# Nanobody variants against a PTS EIIB type-4 domain-containing protein

The starting design was a nanobody that lay against a PTS EIIB type-4 domain-containing protein from the Terrabacteria group, using both its loops and one face of its framework.

Target sequence: MSVKNLVFTRIDDRLIHGQVMTAWIHQFPECAHIMVVDDQVSRDPFMTKMFQLLLPEGTSIETLSVEDAAPKLKEGLPKQTILLVKFPLTIQRLVDAGVDIDFVNIGGMGMSAGRQRFYKNISASPAEREILKELVSKGIKVEIRIVPANNAVSVEGLLRK

Starting nanobody: EVQLVESGGGLVQPGGSLTLSCAASGSTFGIDDMAWYRQAPGKKRELVAEIEDDGSANYMDSVKGRFTISRDNAKNSVYLQMNSLRAEDTAVYYCAAFQRLSGLSTSWHWGQGTLVTVSS

The two are predicted to dock like this:
């Protein structure tokens, strides 16, 4: 029931940066596509161009709004794809649109206004904690794992405390 | 608006050293990660080094042991010490800074670049 060819879904408000370029992309050697879903980035040609320039030769990228991404994800992807989003809200919006996401990695949710420390370098607002709780309640596996060398930490376990 | 200005580029012989500097100015509240990227002609822009707010650093393999990234949070500045320079280090070097104002207001800012030429 999962999205065809979706090999990794990550929340990181930095999107494409050092942890992706030096570590995560290498965990999926057959993956040739990155899908960024963010309503603001999808309308920002400068940021889209910068992300394209950062990726290795042979890896494609697209930046889409939630509205444009949801039907593509529901149909299934033509090639192995990593999904990157900035926020838990974006995952919730995709799931609410009927996208069958079964796994989410949390890699970057830094401290900012309205957020409180959740686990180590991961911070979440009360609203974001409720979103994570909802995702877990729907059977979605949600894990914190900043880089591949780290052990994954279950968000379900953290939310029980 | 955040503005990033790089300096310190130039012509240097193989085996030489340069220090690059980048200062952020303007609305600098919320600056977190800072980084150096480089782009040689006809090539993709690649990460050189990245440094987090707490000083944790990450380097591409080809520069480990030769380059050191550091930052001065009070000055919103990032530095790249480049030692044992090689011809393949020739590139335009770009400063980047990540700004996190809230959980929904985040952005990367980029400088104009500074040219480093390693040539005998």
């Amino acid at each position: 029931m999962s999205v065809k060819n979706l090999v990794f879904t990550r929340i990181d408000d930095r999107l494409i940066h050092g942890q992706v370029m030096t570590a995560w992309i290498h965990q999926f050697p057959e993956c040739a596509h990155i899908m960024v879903v963010d309503d603001q980035v999808s309308r920002d040609p400068f940021m889209t161009k910068m992300f394209q320039l950062l990726l290795p030769e042979g890896t494609s990228i697209e930046t889409l709004s939630v509205e444009d991404a949801a039907p593509k994800l529901k149909e299934g992807l033509p090639k192995q794809t990593i999904l990157l989003v900035k926020f838990p809200l974006t995952i919730q919006r995709l799931v609410d649109a009927g996208v069958d996401i079964d796994f989410v990695n949390i890699g970057g949710m830094g401290m900012s206004a309205g957020r409180q420390r959740f686990y180590k370098n991961i911070s979440a607002s009360p609203a974001e904690r409720e979103i994570l709780k909802e995702l877990v309640s729907k059977g979605i596996k949600v894990e914190i794992r900043i880089v591949p060398a780290n052990n994954a930490v279950s968000v379900e376990g953290l939310l029980r405390k | 608006e955040v503005q990033l200005v790089e300096s310190g580029g130039g012509l240097v012989q193989p085996g030489g050293s340069l220090t690059l500097s980048c200062a952020a100015s303007g609305s600098t509240f919320g600056i977190d990660d800072m980084a150096w990227y480089r782009q040689a002609p006809g090539k993709k822009r690649e990460l050189v080094a990245e440094i987090e707010d707490d000083g944790s650093a990450n380097y591409m393999d080809s520069v480990k042991g030769r380059f050191t990234i550091s930052r001065d949070n009070a000055k919103n500045s990032v530095y790249l010490q480049m030692n044992s320079l090689r011809a393949e280090d020739t590139a335009v070097y770009y400063c980047a800074a990540f700004q996190r104002l809230s959980g929904l207001s985040t952005s990367w800012h980029w400088g104009q670049g500074t040219l480093v030429t390693v040539s005998s």

Numbering runs sequentially along each chain, without an antibody scheme. The binder's CDR3 stretched across target Asp13, Arg14, Lys86 and Ser112, while CDR1 and CDR2 presented acidic side chains to target Arg14 and His17. Framework residues Tyr37, Arg45 and Trp110 covered a helical patch formed by target Met50, Leu53 and Leu54. All structures and binding changes here were computed by a model, and none was measured.

## Arg100→Gln

In CDR3, Arg100 formed a salt bridge with target Asp13 and rested against Gly110 and Ser112, though near the target's positive Arg14 and Arg115. With glutamine, predicted affinity was far lower. The complex could not be modelled reliably, suggesting that the salt bridge and arginine's reach outweighed any repulsion.

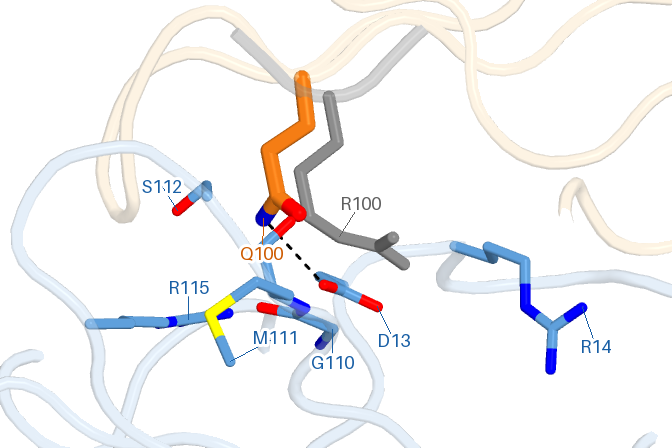
Arg100→Gln near target Asp13, Arg14, Ser112 and Arg115, with the old side chain gray, the new one orange and target residues blue. Dashes in these pictures mark polar contacts in a single prediction; the text goes by what most predictions agree on, which may be fewer bonds.

## Phe98→Met

The CDR3 ring of Phe98 lay against target Asp13 and Arg14. Predicted affinity was lower with methionine. It touched only Arg14, and the binder shifted, losing the hydrogen bond from its Glu50 to target His17. A flexible chain probably braced this loop less well than a flat ring.

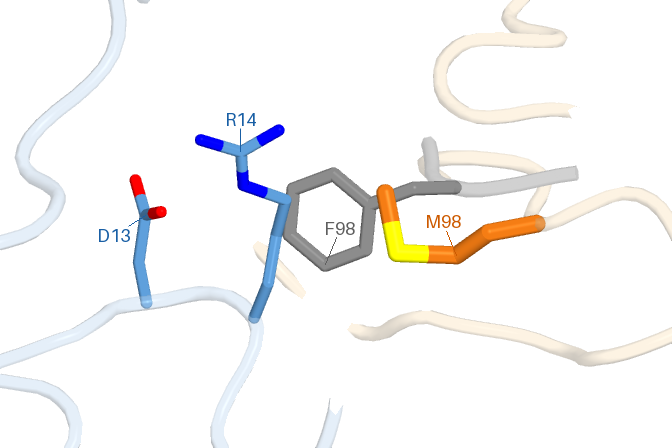
Phe98→Met beside target Asp13 and Arg14.

## Asp33→Ser

Asp33 in CDR1 made a salt bridge with target Arg14. Serine gave higher predicted affinity, and this design became the parent sequence. Ser33 only grazed Arg14, and the binder's Asp32 took up the salt bridge. Removing one of several nearby acids may have eased charge crowding.

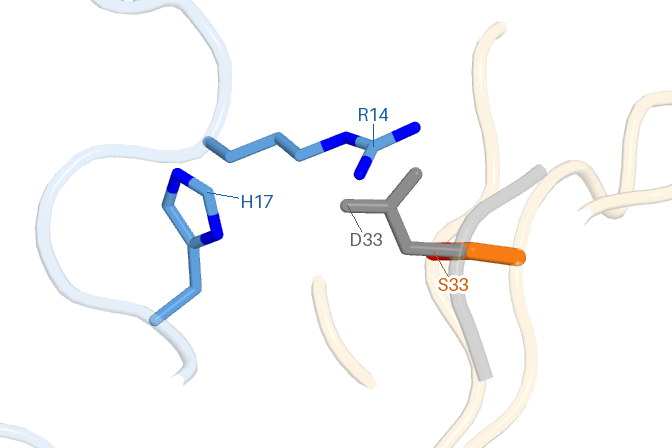
Asp33→Ser with target Arg14 and His17.

## Trp108→His

Trp108 in CDR3 hydrogen-bonded to the backbone of target Arg14 and nestled among Arg14, His17 and Phe51. The histidine design had lower predicted affinity. It kept the hydrogen bond but traded contact with target His17 for Met47, so the smaller ring probably filled the site less completely.

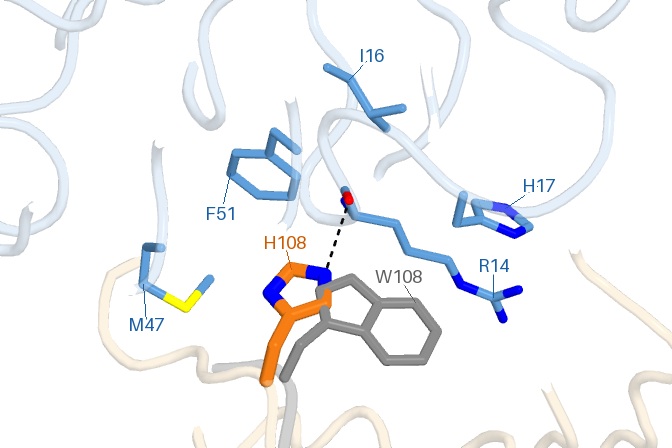
Trp108→His among target Arg14, His17, Met47 and Phe51.

## Glu52→Trp

In the parent sequence, Glu52 of CDR2 also paired with the charge of target Arg14. Tryptophan left predicted affinity much lower. No dependable binding arrangement emerged, so the cause is uncertain, although the indole may have been too bulky here.

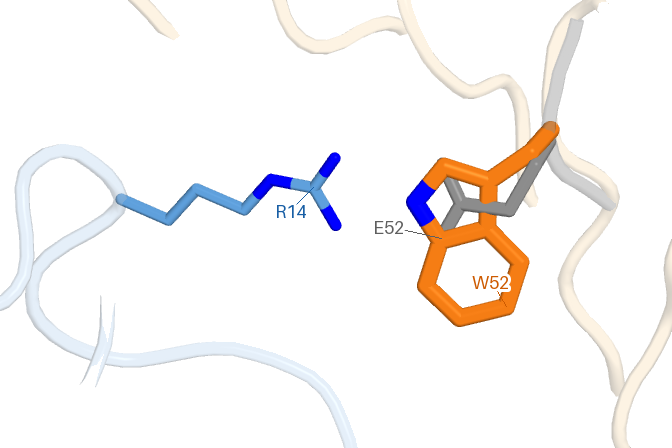
Glu52→Trp near target Arg14, with the variant laid onto the parent's pose.

## Trp108→Tyr

Tyrosine replaced the Trp108 indole that contacted target Arg14, His17 and Phe51. Predicted affinity came out far lower. Tyr108 still bonded to the Arg14 backbone but packed only against target Met47, which suggests that the hydrogen bond could not compensate for the lost ring contacts.

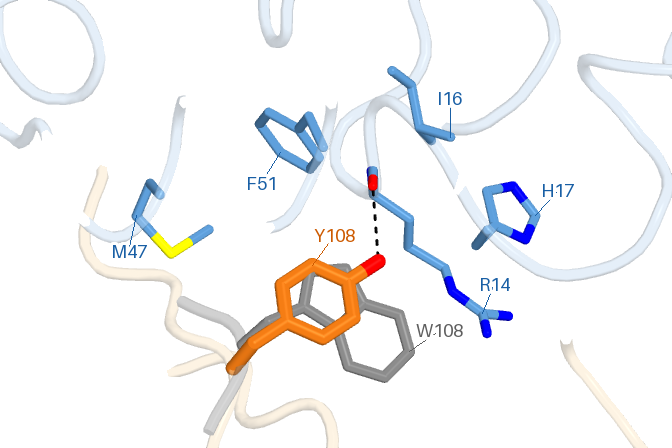
Trp108→Tyr with target Arg14, His17, Met47 and Phe51.

## Gly103→Ser

Gly103 in CDR3 made only glancing contact with target Ser112 and Ala113. Predicted affinity was higher with serine, which joined Ser33 in the parent sequence. Its backbone hydrogen-bonded to Ser112 and the residue leaned on target Arg115, although binder Thr106 lost a hydrogen bond to target Lys86. A small side chain may have steadied the loop while adding contact.

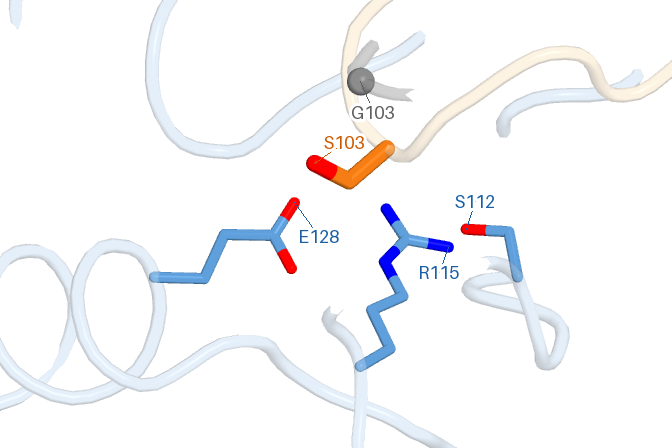
Gly103→Ser near target Ser112, Arg115 and Glu128, with the old binder laid onto the new pose.

## Thr106→Tyr

Thr106 in CDR3 sat against target Asp13 and Phe87, hydrogen-bonding to the Asp13 backbone and, through its own backbone, to target Lys86. The mutation sent predicted affinity far lower. The binder could not be placed convincingly, perhaps because a large ring cannot fit where threonine approached the target so closely.

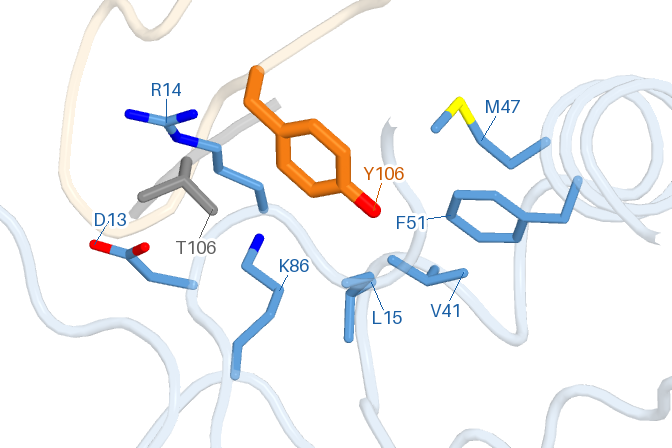
Thr106→Tyr amid target Asp13, Arg14, Met47, Phe51 and Lys86.

## Ser103→Asp

Ser103, bonded through its backbone to target Ser112 and touching Arg115, was changed to aspartate. Predicted affinity was essentially unchanged, and serine stayed. Asp103 kept the Arg115 contact and hydrogen-bonded to target Ser125, but approached the negative Glu128 of the target. These effects may have cancelled.

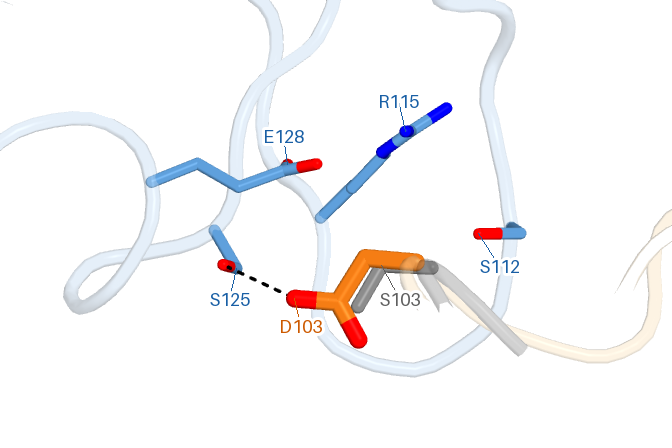
Ser103→Asp with target Ser112, Arg115, Ser125 and Glu128.

## Leu104→Ile

Leu104 in CDR3 made hydrophobic contact with target Phe87 and Leu89. Its isomer gave about the same predicted affinity and was not retained. Ile104 merely brushed both residues, while the backbone of binder Ser103 gained a hydrogen bond to target Arg115. Either that compensated, or snug packing here mattered little.

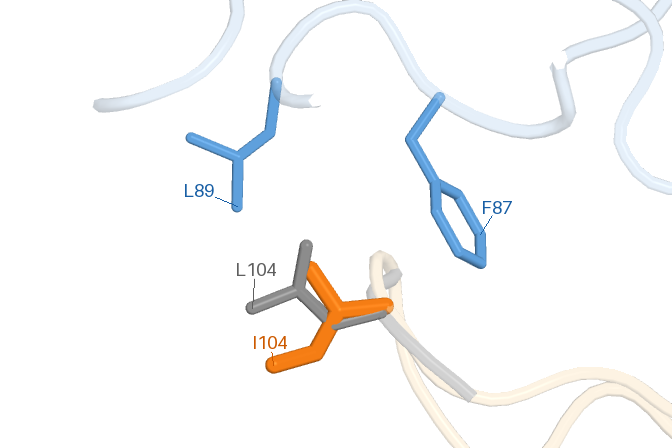
Leu104→Ile beside target Phe87 and Leu89.

## Trp108→Leu

This design put leucine where Trp108 met target Arg14, His17 and Phe51. Much lower predicted affinity followed. Leu108 found no lasting contact, and binder Arg45 lost its packing against target Leu53 and Leu54. Hydrophobicity alone apparently could not replace the indole's breadth and hydrogen-bond donor.

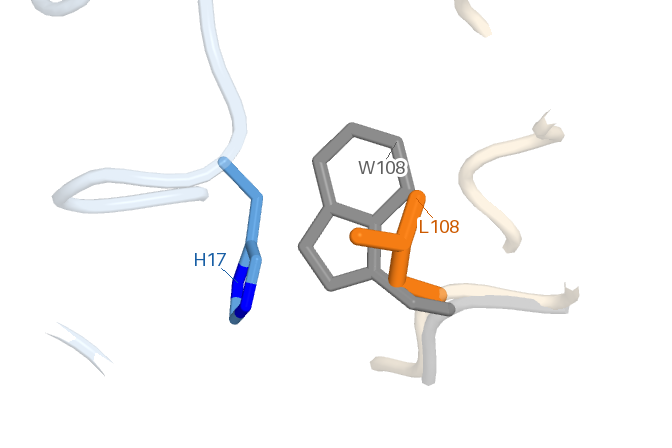
Trp108→Leu near target His17, with the old binder laid onto the new pose.

## Phe98→Ile

Phe98, still resting on target Asp13 and Arg14, became isoleucine. Predicted affinity was far lower than the parent's. Ile98 reached only Arg14, and binder Glu50 lost its salt bridge to that arginine. Like methionine, isoleucine missed Asp13, and its short, branched shape probably mimicked the ring poorly.

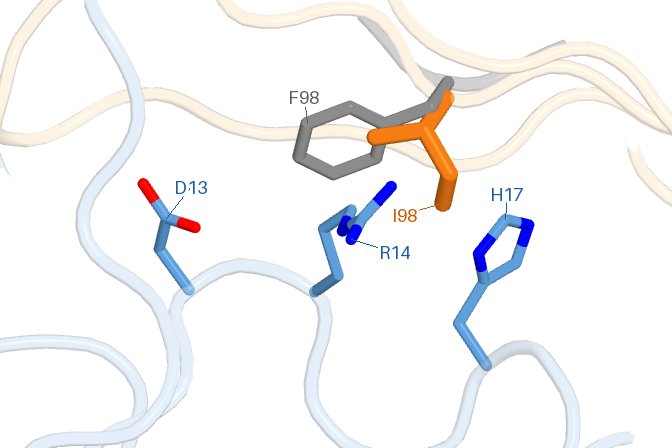
Phe98→Ile with target Asp13, Arg14 and His17.

## Glu52→Phe

Phenylalanine replaced Glu52, a salt-bridge partner of target Arg14. The design showed higher predicted affinity and became the parent sequence, keeping Ser33 and Ser103. Phe52 scarcely reached Arg14, so direct contacts do not explain the gain. Shedding another acid may have helped, with a ring small enough to fit where tryptophan apparently could not.

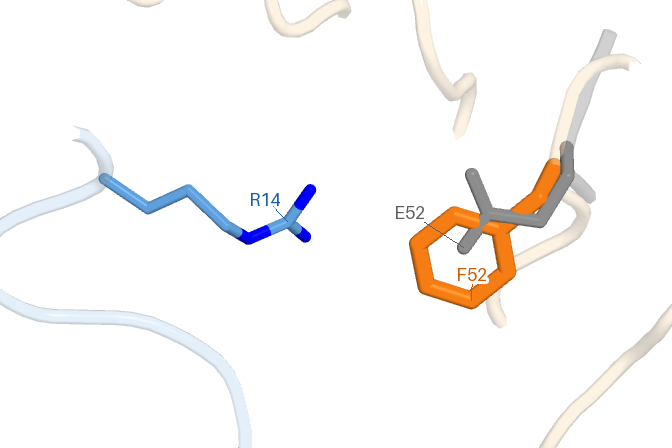
Glu52→Phe beside target Arg14.

## Ser33→Ile

In this parent sequence, Ser33 hydrogen-bonded to target Arg14. Predicted affinity hardly moved with isoleucine, so serine remained. Ile33 only skimmed Arg14, and binder Asp32 and Glu50 lost their salt bridges to it. New contacts from framework Lys44 to target Gln52 and Leu53 may have offset those losses.

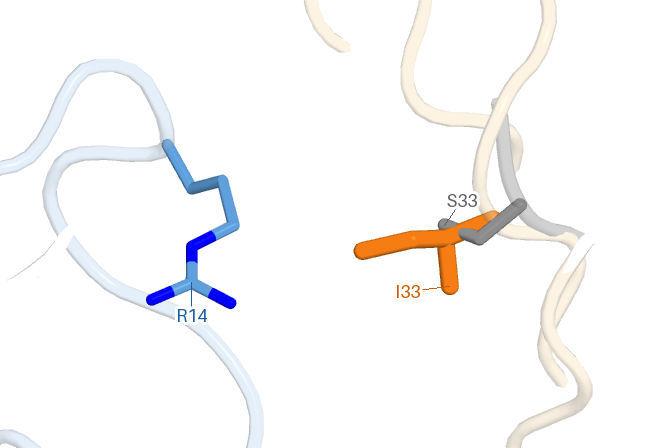
Ser33→Ile next to target Arg14.

## Ser103→Lys

Lysine took the place of Ser103, which contacted target Ser112 and Arg115. The result was far lower predicted affinity. Lys103 formed a salt bridge with target Glu128 and touched Phe87, but the binder shifted, separating its Asp32 from target Arg14 and its Tyr37 from target Leu54. Accommodating the long, positive chain probably cost more than the new pairing returned.

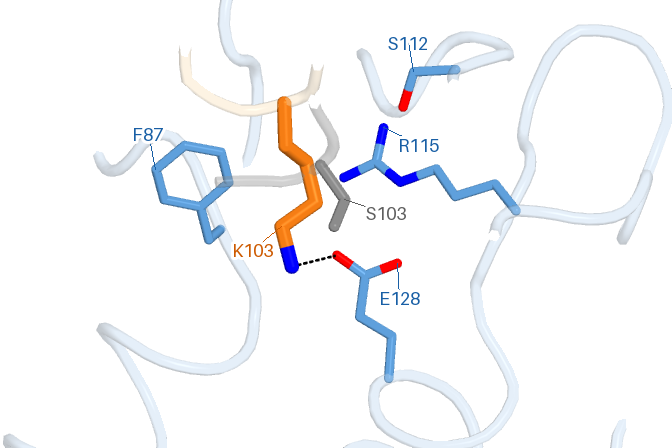
Ser103→Lys among target Phe87, Ser112, Arg115 and Glu128.

## Asp32→Glu

Asp32 in CDR1 held a salt bridge to target Arg14. Lengthening it left predicted affinity about level, and the parent sequence stood. Glu32 made the same bridge, suggesting that either chain length could serve.

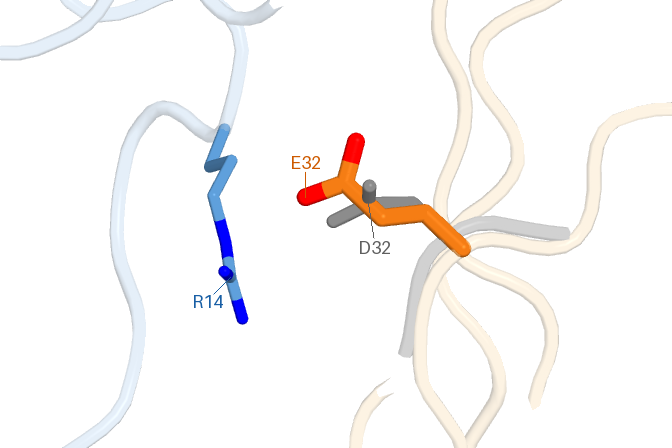
Asp32→Glu with target Arg14.

## Trp108→Phe

Trp108, with its backbone partner Arg14 and neighbours His17 and Phe51 on the target, was mutated to phenylalanine. Predicted affinity was lower. Phe108 kept only the His17 contact, probably because its ring is smaller and lacks a hydrogen-bond donor.

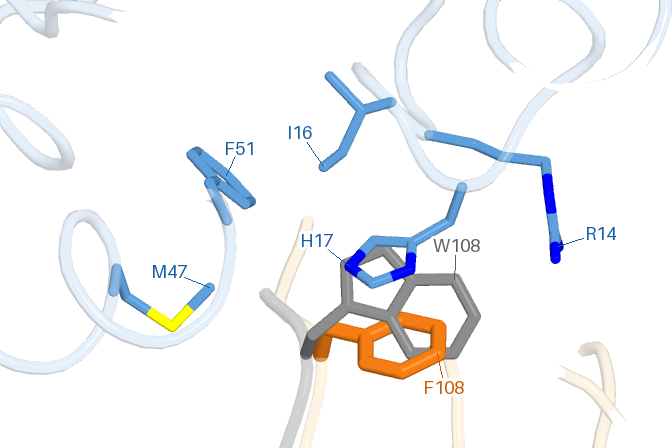
Trp108→Phe among target Arg14, His17, Met47 and Phe51.

## Asp33→Ser, Glu52→Phe and Gly103→Ser together

The best design carried these three mutations, and its predicted affinity was far higher than that of the starting nanobody. Its interface was modelled with confidence, with binder Asp32, Ser33, Glu50, Phe98 and Trp108 gathered around target Arg14.

Final nanobody: EVQLVESGGGLVQPGGSLTLSCAASGSTFGIDSMAWYRQAPGKKRELVAEIFDDGSANYMDSVKGRFTISRDNAKNSVYLQMNSLRAEDTAVYYCAAFQRLSSLSTSWHWGQGTLVTVSS

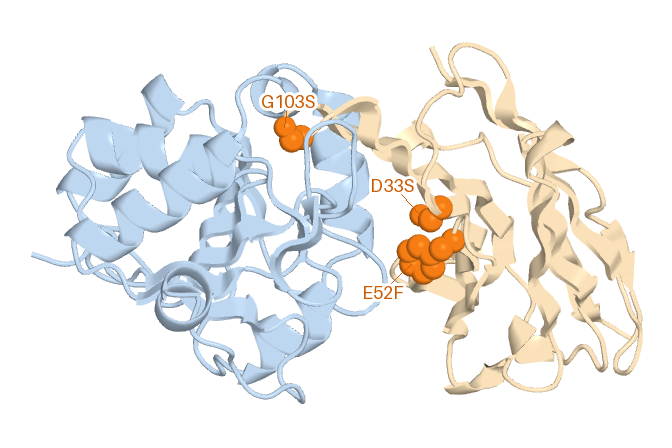
The whole final complex, with the target pale blue, the binder pale orange and the side chains changed from the start as orange spheres.

## What this target wants from a binder

The predictions favor a CDR3 closely fitted to the target loop from Asp13 to His17. That means an aromatic ring at binder position 98, arginine at 100 to pair with Asp13, a compact hydrogen-bonding residue such as threonine at 106, and tryptophan at 108 for both broad packing and a bond to the target backbone. Framework Tyr37, Arg45 and Trp110 covered the hydrophobic patch around target Leu54, although no mutation tested them.

Around target Arg14, the predictions favor a limited set of acids. Binder position 32 accepted aspartate or glutamate, 33 suited uncharged serine or isoleucine, and 52 did best with phenylalanine. Elsewhere, 103 suited a short polar side chain, and 104 took leucine or isoleucine. The changes to avoid are shrinking Trp108, replacing Phe98 with an aliphatic chain, and placing glutamine at 100, tyrosine at 106, tryptophan at 52 or lysine at 103.